The target is a DUF4333 domain-containing protein from Deinococcus.

Target sequence: MTRPHLLLLLPCLLLTACKRGEVSDTDRQQTIQTQAIRYVQIAQVAAVNAFAEQGQKALPPTPCDDPMFGLKPGRVFTVQSCTLRTDDRGQATVAATFKEGFAVLGDAQGVRVVPEGDLPPLN

Starting nanobody, numbered sequentially along the chain: EVQLVESGGGLVQAGGFLRLSCELRGSTSSNSLYAWFRQAPGKEREFVAGMLSDSTEVEFVKGRFTISRDNAKSTVYLQMSSLKPEDTAIYFCARIDLNGNIRRFYRSSYWGRGTQVTVSS

The two are predicted to dock like this:
Amino acid sequence: MTRPHLLLLLPCLLLTACKRGEVSDTDRQQTIQTQAIRYVQIAQVAAVNAFAEQGQKALPPTPCDDPMFGLKPGRVFTVQSCTLRTDDRGQATVAATFKEGFAVLGDAQGVRVVPEGDLPPLN
Amino acid sequence: EVQLVESGGGLVQAGGFLRLSCELRGSTSSNSLYAWFRQAPGKEREFVAGMLSDSTEVEFVKGRFTISRDNAKSTVYLQMSSLKPEDTAIYFCARIDLNGNIRRFYRSSYWGRGTQVTVSS
Repeated sequence: MTRPHLLLLLPCLLLTACKRGEVSDTDRQQTIQTQAIRYVQIAQVAAVNAFAEQGQKALPPTPCDDPMFGLKPGRVFTVQSCTLRTDDRGQATVAATFKEGFAVLGDAQGVRVVPEGDLPPLN
Repeated sequence: EVQLVESGGGLVQAGGFLRLSCELRGSTSSNSLYAWFRQAPGKEREFVAGMLSDSTEVEFVKGRFTISRDNAKSTVYLQMSSLKPEDTAIYFCARIDLNGNIRRFYRSSYWGRGTQVTVSS
């Protein structure tokens, strides 16, 4: 008798200890930033779609929460500001700041976290 | 090989309900938008609703329909309520790749064949 049934009774304790081990603040911030990146990616899609639906007409700087876009922000981040526009060719730029202390820029180079001071003016 | 198969379309009276299904077959991506588009006769294809492949926290919904997903069935749903004749269209499911430049996202997407929804007075 080398492997008693008691091993099967401990998985709950291990799961409880693993859950109490908690995600680090760095991992939590990265998770929040990943979801914010997804929000800005969707905002770029919304801008491109609006450009096409409006007959290939450039969008002026517009808040991302304008009802025309139908964007619903997530619950794991709080949008402080979000503005989008397109140029005459439909290239979307999105500049957003979040109360969690970071900014996200979406442009022709992709979507990325940036320092807030690096956001371009969208006027 | 990625394949999207829509079902659930049909003829319905105004004020009625339909639930469209999109079965996702093949490889999945953690950076995609699952979306519904529609195209009415004589009109351009337009966006209806979308949700992320790897999150339920962010939604992109124009209008009064609801999008949801059942990961166990690899299926995305469009719940349509209070239907009106102007909702008559072919409804398409799509998976849009969010990597890279999405200025031309329609060309980098996978599309189903579509399902007809007809709303009568």

Every structure and binding outcome here is a computed prediction, and none has been measured.

## Trial 1: CDR2 and CDR3 together

L52D/E59Y/F105Y is a far poorer predicted binder than its parent, the starting design. D52 forms a salt bridge with target R38 but gives up target I42, while Y59 reaches both and keeps its backbone hydrogen bond to target K72. Y105 retains target V45 but loses V48 and N49. The losses may outweigh the new charge pair, although no change is isolated.

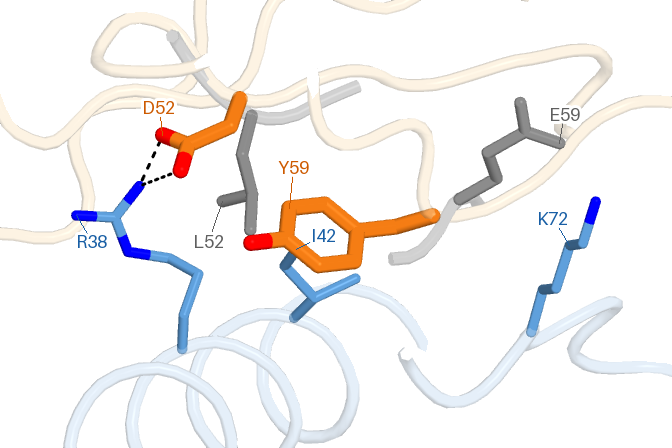
E59Y and L52D near target R38, I42 and K72, with old side chains gray, new ones orange and target residues blue. In every panel, a dashed line is a polar contact in that particular model; the text follows the consensus of the predictions, so the two can differ.

## Trial 2: Basic residues in CDR3

With L98R/R103K, the modelled interaction gets much weaker. In the parent, L98 rests against target Q41 and hydrogen-bonds to it through the backbone, while R103 lies on target G90 and Q91. The variant cannot be placed reliably, so a poor fit for the long, charged arginine remains a conjecture.

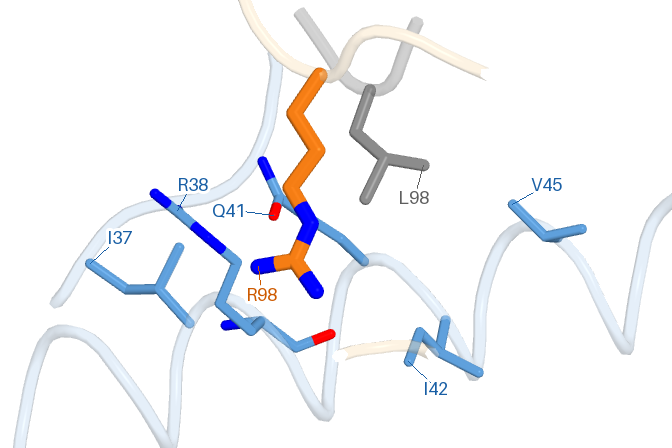
L98R laid onto the parent's pose, near target R38, Q41, I42 and V45.

## Trial 3: Two valines

L52V/I102V gives a poorer predicted binder. V52 preserves the contacts with target R38 and I42. I102, however, lies against target Q44 and V45, whereas valine, one carbon smaller, only grazes Q44. Position 102 therefore seems the likelier cause.

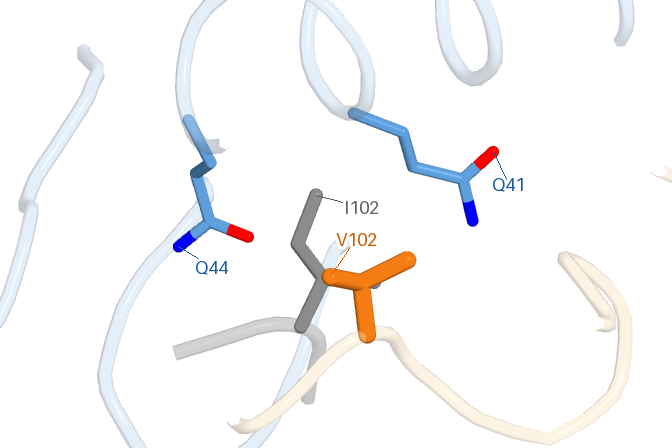
I102V near target Q41 and Q44, with the parent laid onto the new pose.

## Trial 4: Neighbours in CDR1

S32A/L33I greatly weakens the modelled interaction, leaving no dependable pose. S32 has no stable partner in the parent, but L33 meets target I42. Isoleucine branches closer to the backbone and may fit that nonpolar contact badly, though an effect of A32 cannot be excluded.

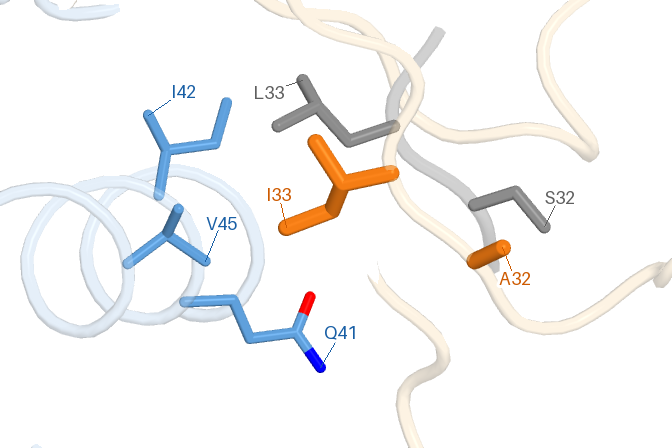
L33I and S32A with target Q41, I42 and V45.

## Trial 5: Tryptophan at 57

The single change E57W makes a much poorer predicted binder. Glutamate hydrogen-bonds to the backbone of target R75 and touches V76; tryptophan instead leans on target Q35. The binder also loses the S55 bond to Q35 and the V58 contact with target Y39, suggesting that the bulky ring both removes a polar anchor and disturbs its neighbours.

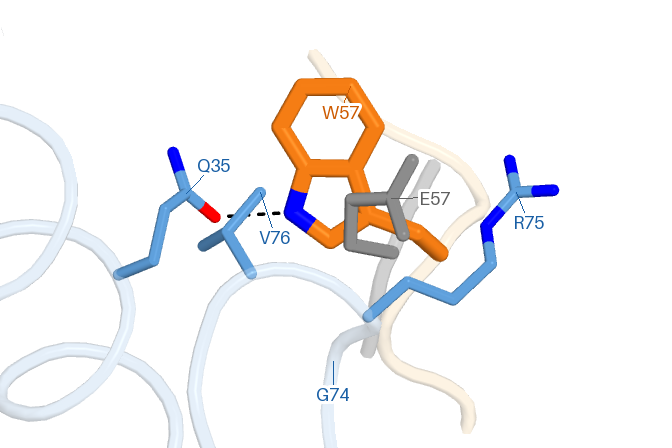
E57W with target Q35, G74, R75 and V76.

## Trial 6: The aliphatic residues of CDR3

The modelled interaction is far weaker for L98N/I102V, whose placement is uncertain. A polar amide and a shorter side chain plausibly offer less nonpolar surface to target Q41, Q44 and V45, the stretch of helix that these two positions cover in the parent.

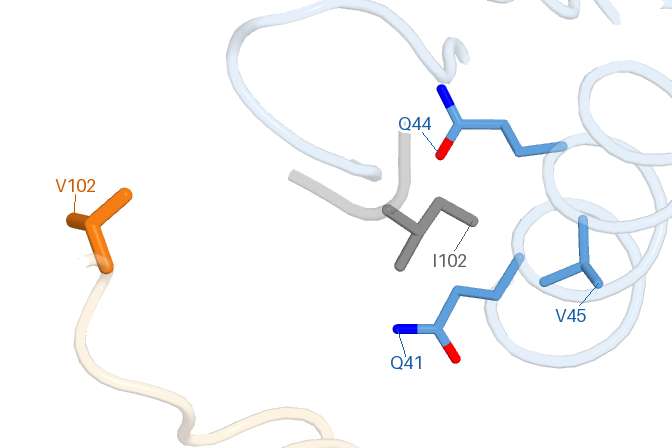
I102V laid onto the parent's pose, near target Q41, Q44 and V45.

## Trial 7: A change in each loop

L33V/D54N/L98I is a far poorer predicted binder. N54 lacks the charge that pairs D54 with target R38, and the other changes reshape the side chains facing target I42 and Q41. Each is chemically conservative, and without a trustworthy pose the contacts cannot explain their joint effect.

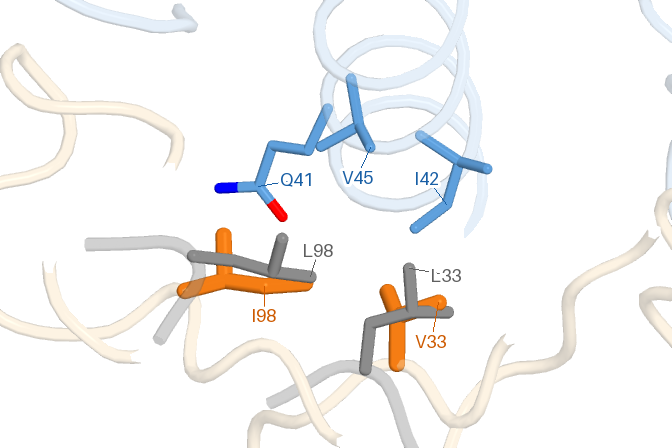
L98I and L33V with target Q41, I42 and V45.

## Trial 8: Larger side chains in CDR2

Under S55L/E57Y/V58I, the modelled interaction gets weaker. Neither L55 nor Y57 engages the target consistently, so the hydrogen bonds to target Q35 and R75 disappear. I58 keeps target I42 but loses Y39. As with E57W, a ring appears not to replace the glutamate's polar contact.

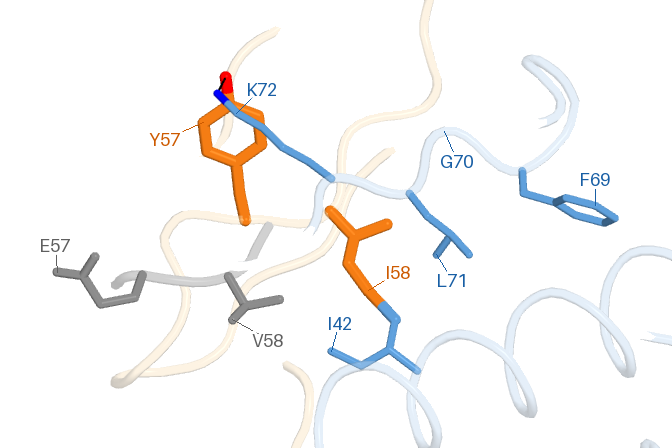
V58I and E57Y near target I42, F69, L71 and K72, with the parent laid onto the new pose.

## Trial 9: Two acids and a leucine

A much poorer predicted binder results from D54G/E59V/L98N, and the starting design remains the parent. The changes replace the acid paired with target R38 and the side chains lying against target K72 and Q41. No reliable pose emerges to show which matters most.

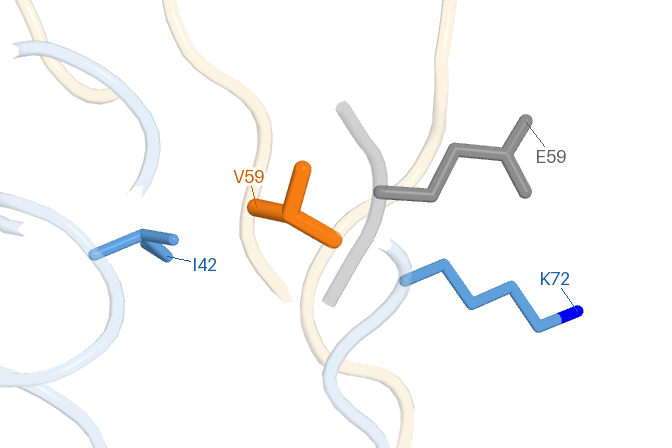
E59V with target I42 and K72.

## Trial 10: Valine at 52 alone

L52V is a better predicted binder and becomes the parent. Valine touches target R38 and I42 just as leucine does, so the contacts do not explain the gain. The result does point to I102V as the harmful change in trial 3.

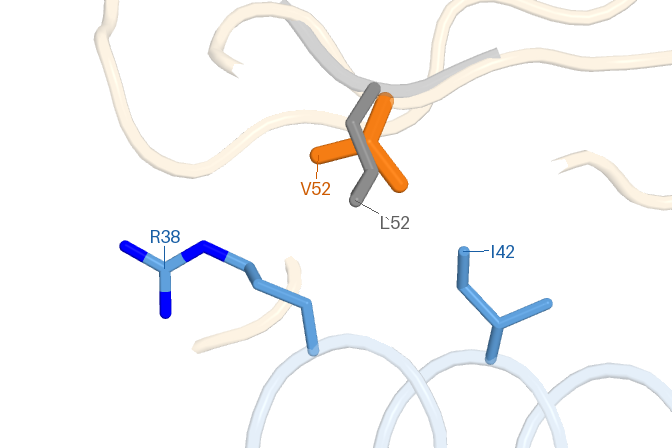
L52V with target R38 and I42.

## Trial 11: The charge of CDR3

R104N/R107E/S109A strengthens the modelled interaction, and all three changes are carried forward. None of these positions holds a steady target contact before or after. Elsewhere, V58 gains target F77, while V52 and F60 lose target I42. The benefit is presumably indirect, perhaps through loop shape or reduced positive charge near a site with several basic residues.

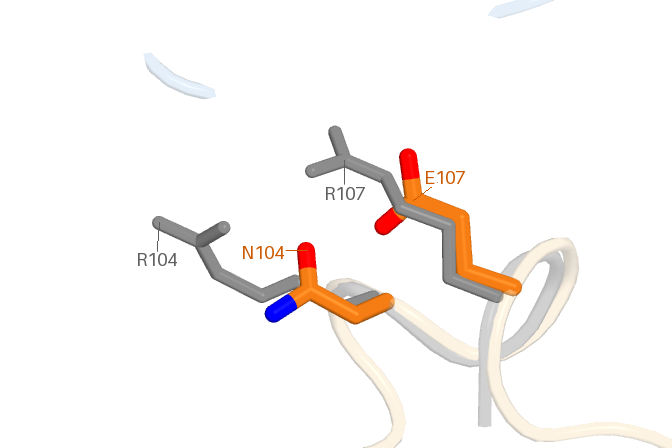
R104N and R107E, with no target residue near enough to draw.

## Trial 12: Positions 30, 98 and 105

Against the new parent, S30Y/L98M/F105K is a far poorer predicted binder. Y30, like serine, only brushes target R38, and M98 keeps target Q41 but loses I42. K105 abandons the phenylalanine's whole patch of target V45, V48 and N49. A charged chain probably suits those valines poorly, and a new salt bridge from binder E59 to target K72 does not compensate.

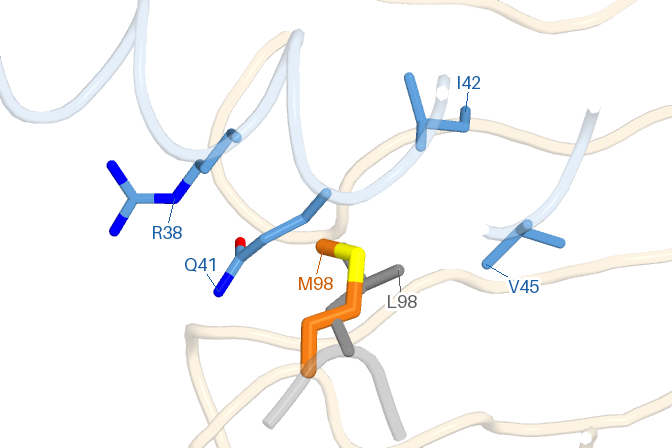
L98M with target R38, Q41, I42 and V45.

## Trial 13: Shortening 33 and 59

L33G/E59D leaves the modelled interaction much weaker and the pose unresolved. Glycine removes the side chain covering target I42 and V45, while aspartate shortens the one running along target K72. Either could matter, though every trial replacing L33 has fared badly.

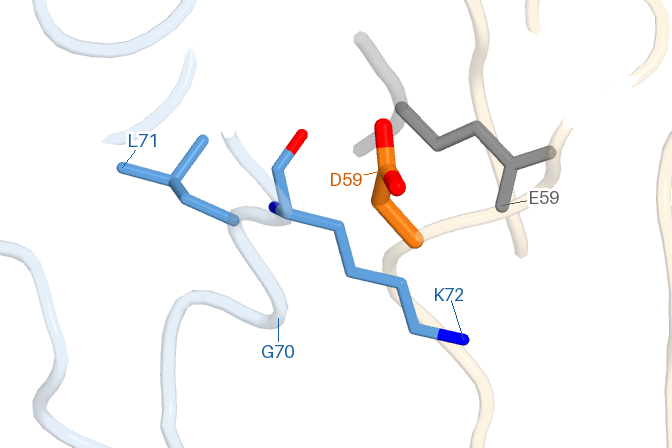
E59D laid onto the parent's pose, near target G70, L71 and K72.

## Trial 14: Two tyrosines and a methionine

S30Y/E59Y/F105M yields a much poorer predicted binder. Y59 keeps the backbone bond to target K72, adds a hydrogen bond to Q35 and reaches R38 and G74, while Y30 finds no lasting partner. However, M105 loses target V48, V58 loses target I42 and F60 loses target F69. The added contacts apparently cannot offset this nonpolar loss.

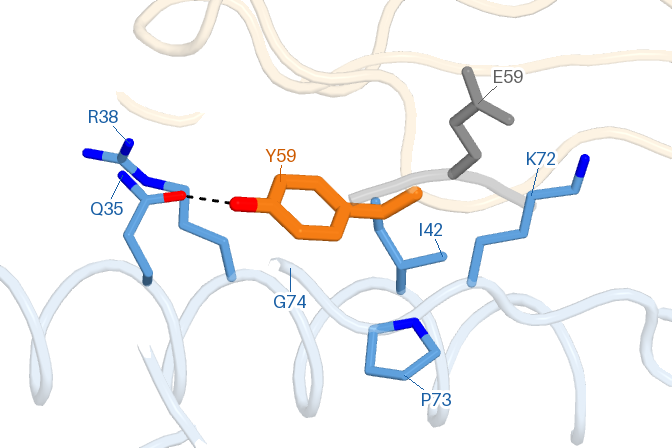
E59Y with target Q35, R38, K72 and G74.

## Trial 15: Alanine at 58

The modelled interaction becomes far weaker with V58A alone. Valine sits among target Y39, I42 and F77, whereas alanine touches only R38. The parent's salt bridge between binder E57 and target R75 also goes. A single methyl group seems too small to fill this hydrophobic site and hold its neighbours in place.

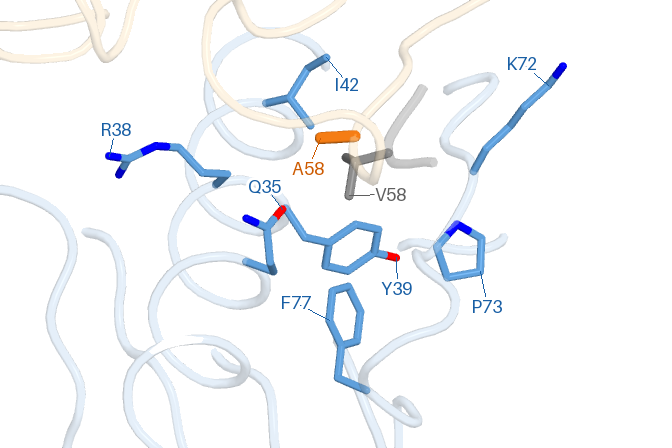
V58A with target R38, Y39, I42 and F77.

## Trial 16: Polarity at 98 and 106

L98Q/Y106L is a much poorer predicted binder. Q98 makes backbone hydrogen bonds to target R38 and Q41 but lacks leucine's close fit against Q41 and I42. L106 loses the tyrosine's hydrogen bond to target N49 and its contact with A52. The binder shifts as a whole, possibly because two holds on the helix loosen together.

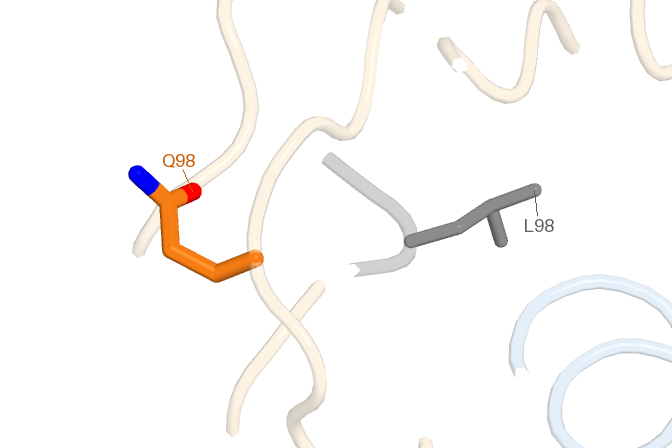
L98Q with the parent laid onto the new pose and no target residue near enough to draw.

## Trial 17: Redistributing tyrosines

D54Y/F105Y/Y106N sharply weakens the modelled interaction. Y54 exchanges the salt bridge with target R38 for a hydrogen bond, Y105 retains only target V48, and N106 disengages. Tyrosine at 105 also covers less of the helix in trial 1, which suggests that its hydroxyl is hard to accommodate.

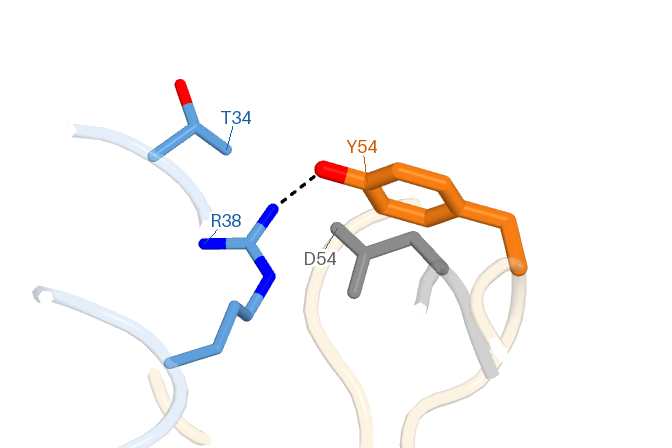
D54Y with target T34 and R38.

## Trial 18: Two glycines

S30G/V52G is a better predicted binder, and both changes are kept. G30 drops a marginal contact with target R38, and G52 leaves R38 and merely skims target I42. Meanwhile, N31 gains a hydrogen bond to target Q41, T56 replaces S55 as the partner of target Q35, and V58 reaches target P73. Glycine may let the loops settle more favorably, but neither change can be credited alone.

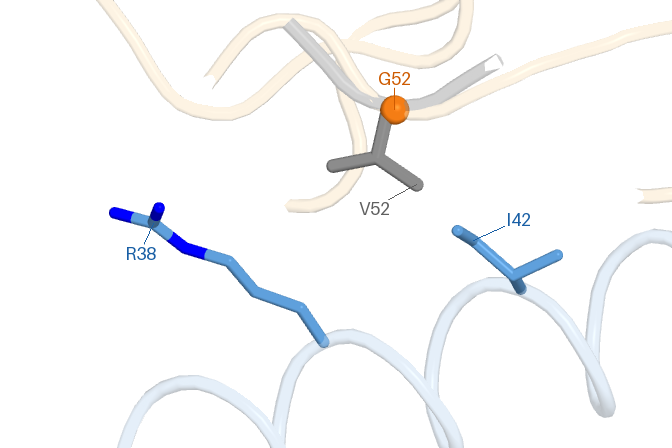
V52G with target R38 and I42.

## The resulting design

The best design comes from trial 18 and carries S30G/L52G/R104N/R107E/S109A relative to the start. It is a far better predicted binder than the starting nanobody, with a confidently modelled interface.

Final sequence: EVQLVESGGGLVQAGGFLRLSCELRGSTSGNSLYAWFRQAPGKEREFVAGMGSDSTEVEFVKGRFTISRDNAKSTVYLQMSSLKPEDTAIYFCARIDLNGNIRNFYESAYWGRGTQVTVSS

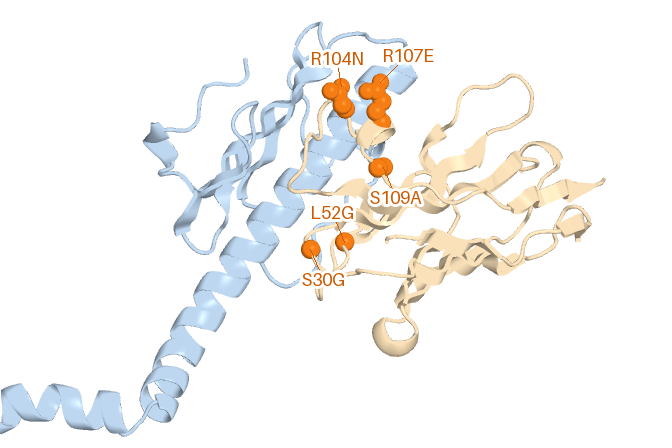
The final complex, with the target pale blue, the binder pale orange and side chains that differ from the start as orange spheres.

## What the target asks of a binder

The predictions favor nonpolar cover along the target helix from Y39 to N49, supplied by binder L33, V58, F60, I96, L98, I102 and F105. The evidence is most direct for V58 and I102, where shorter side chains weaken the modelled interaction. The others are either changed only in combination or, like F60 and I96, untested.

Polar anchors surround this core. Binder E57 pairs with target R75, Y106 hydrogen-bonds to target N49, and the backbone of E59 bonds to that of target K72. Present but untested are the bonds from N31 to target R38 and Q41, from V61 to target G70, and from K62 to target E53.

Small residues at binder positions 30 and 52 are favored, as is the less positive CDR3 combination of N104, E107 and A109. The predictions argue against aromatic rings at 57, a smaller side chain at 58, and combinations that replace L33, E59, L98, F105 or Y106, even when the replacement is conservative or adds a hydrogen bond.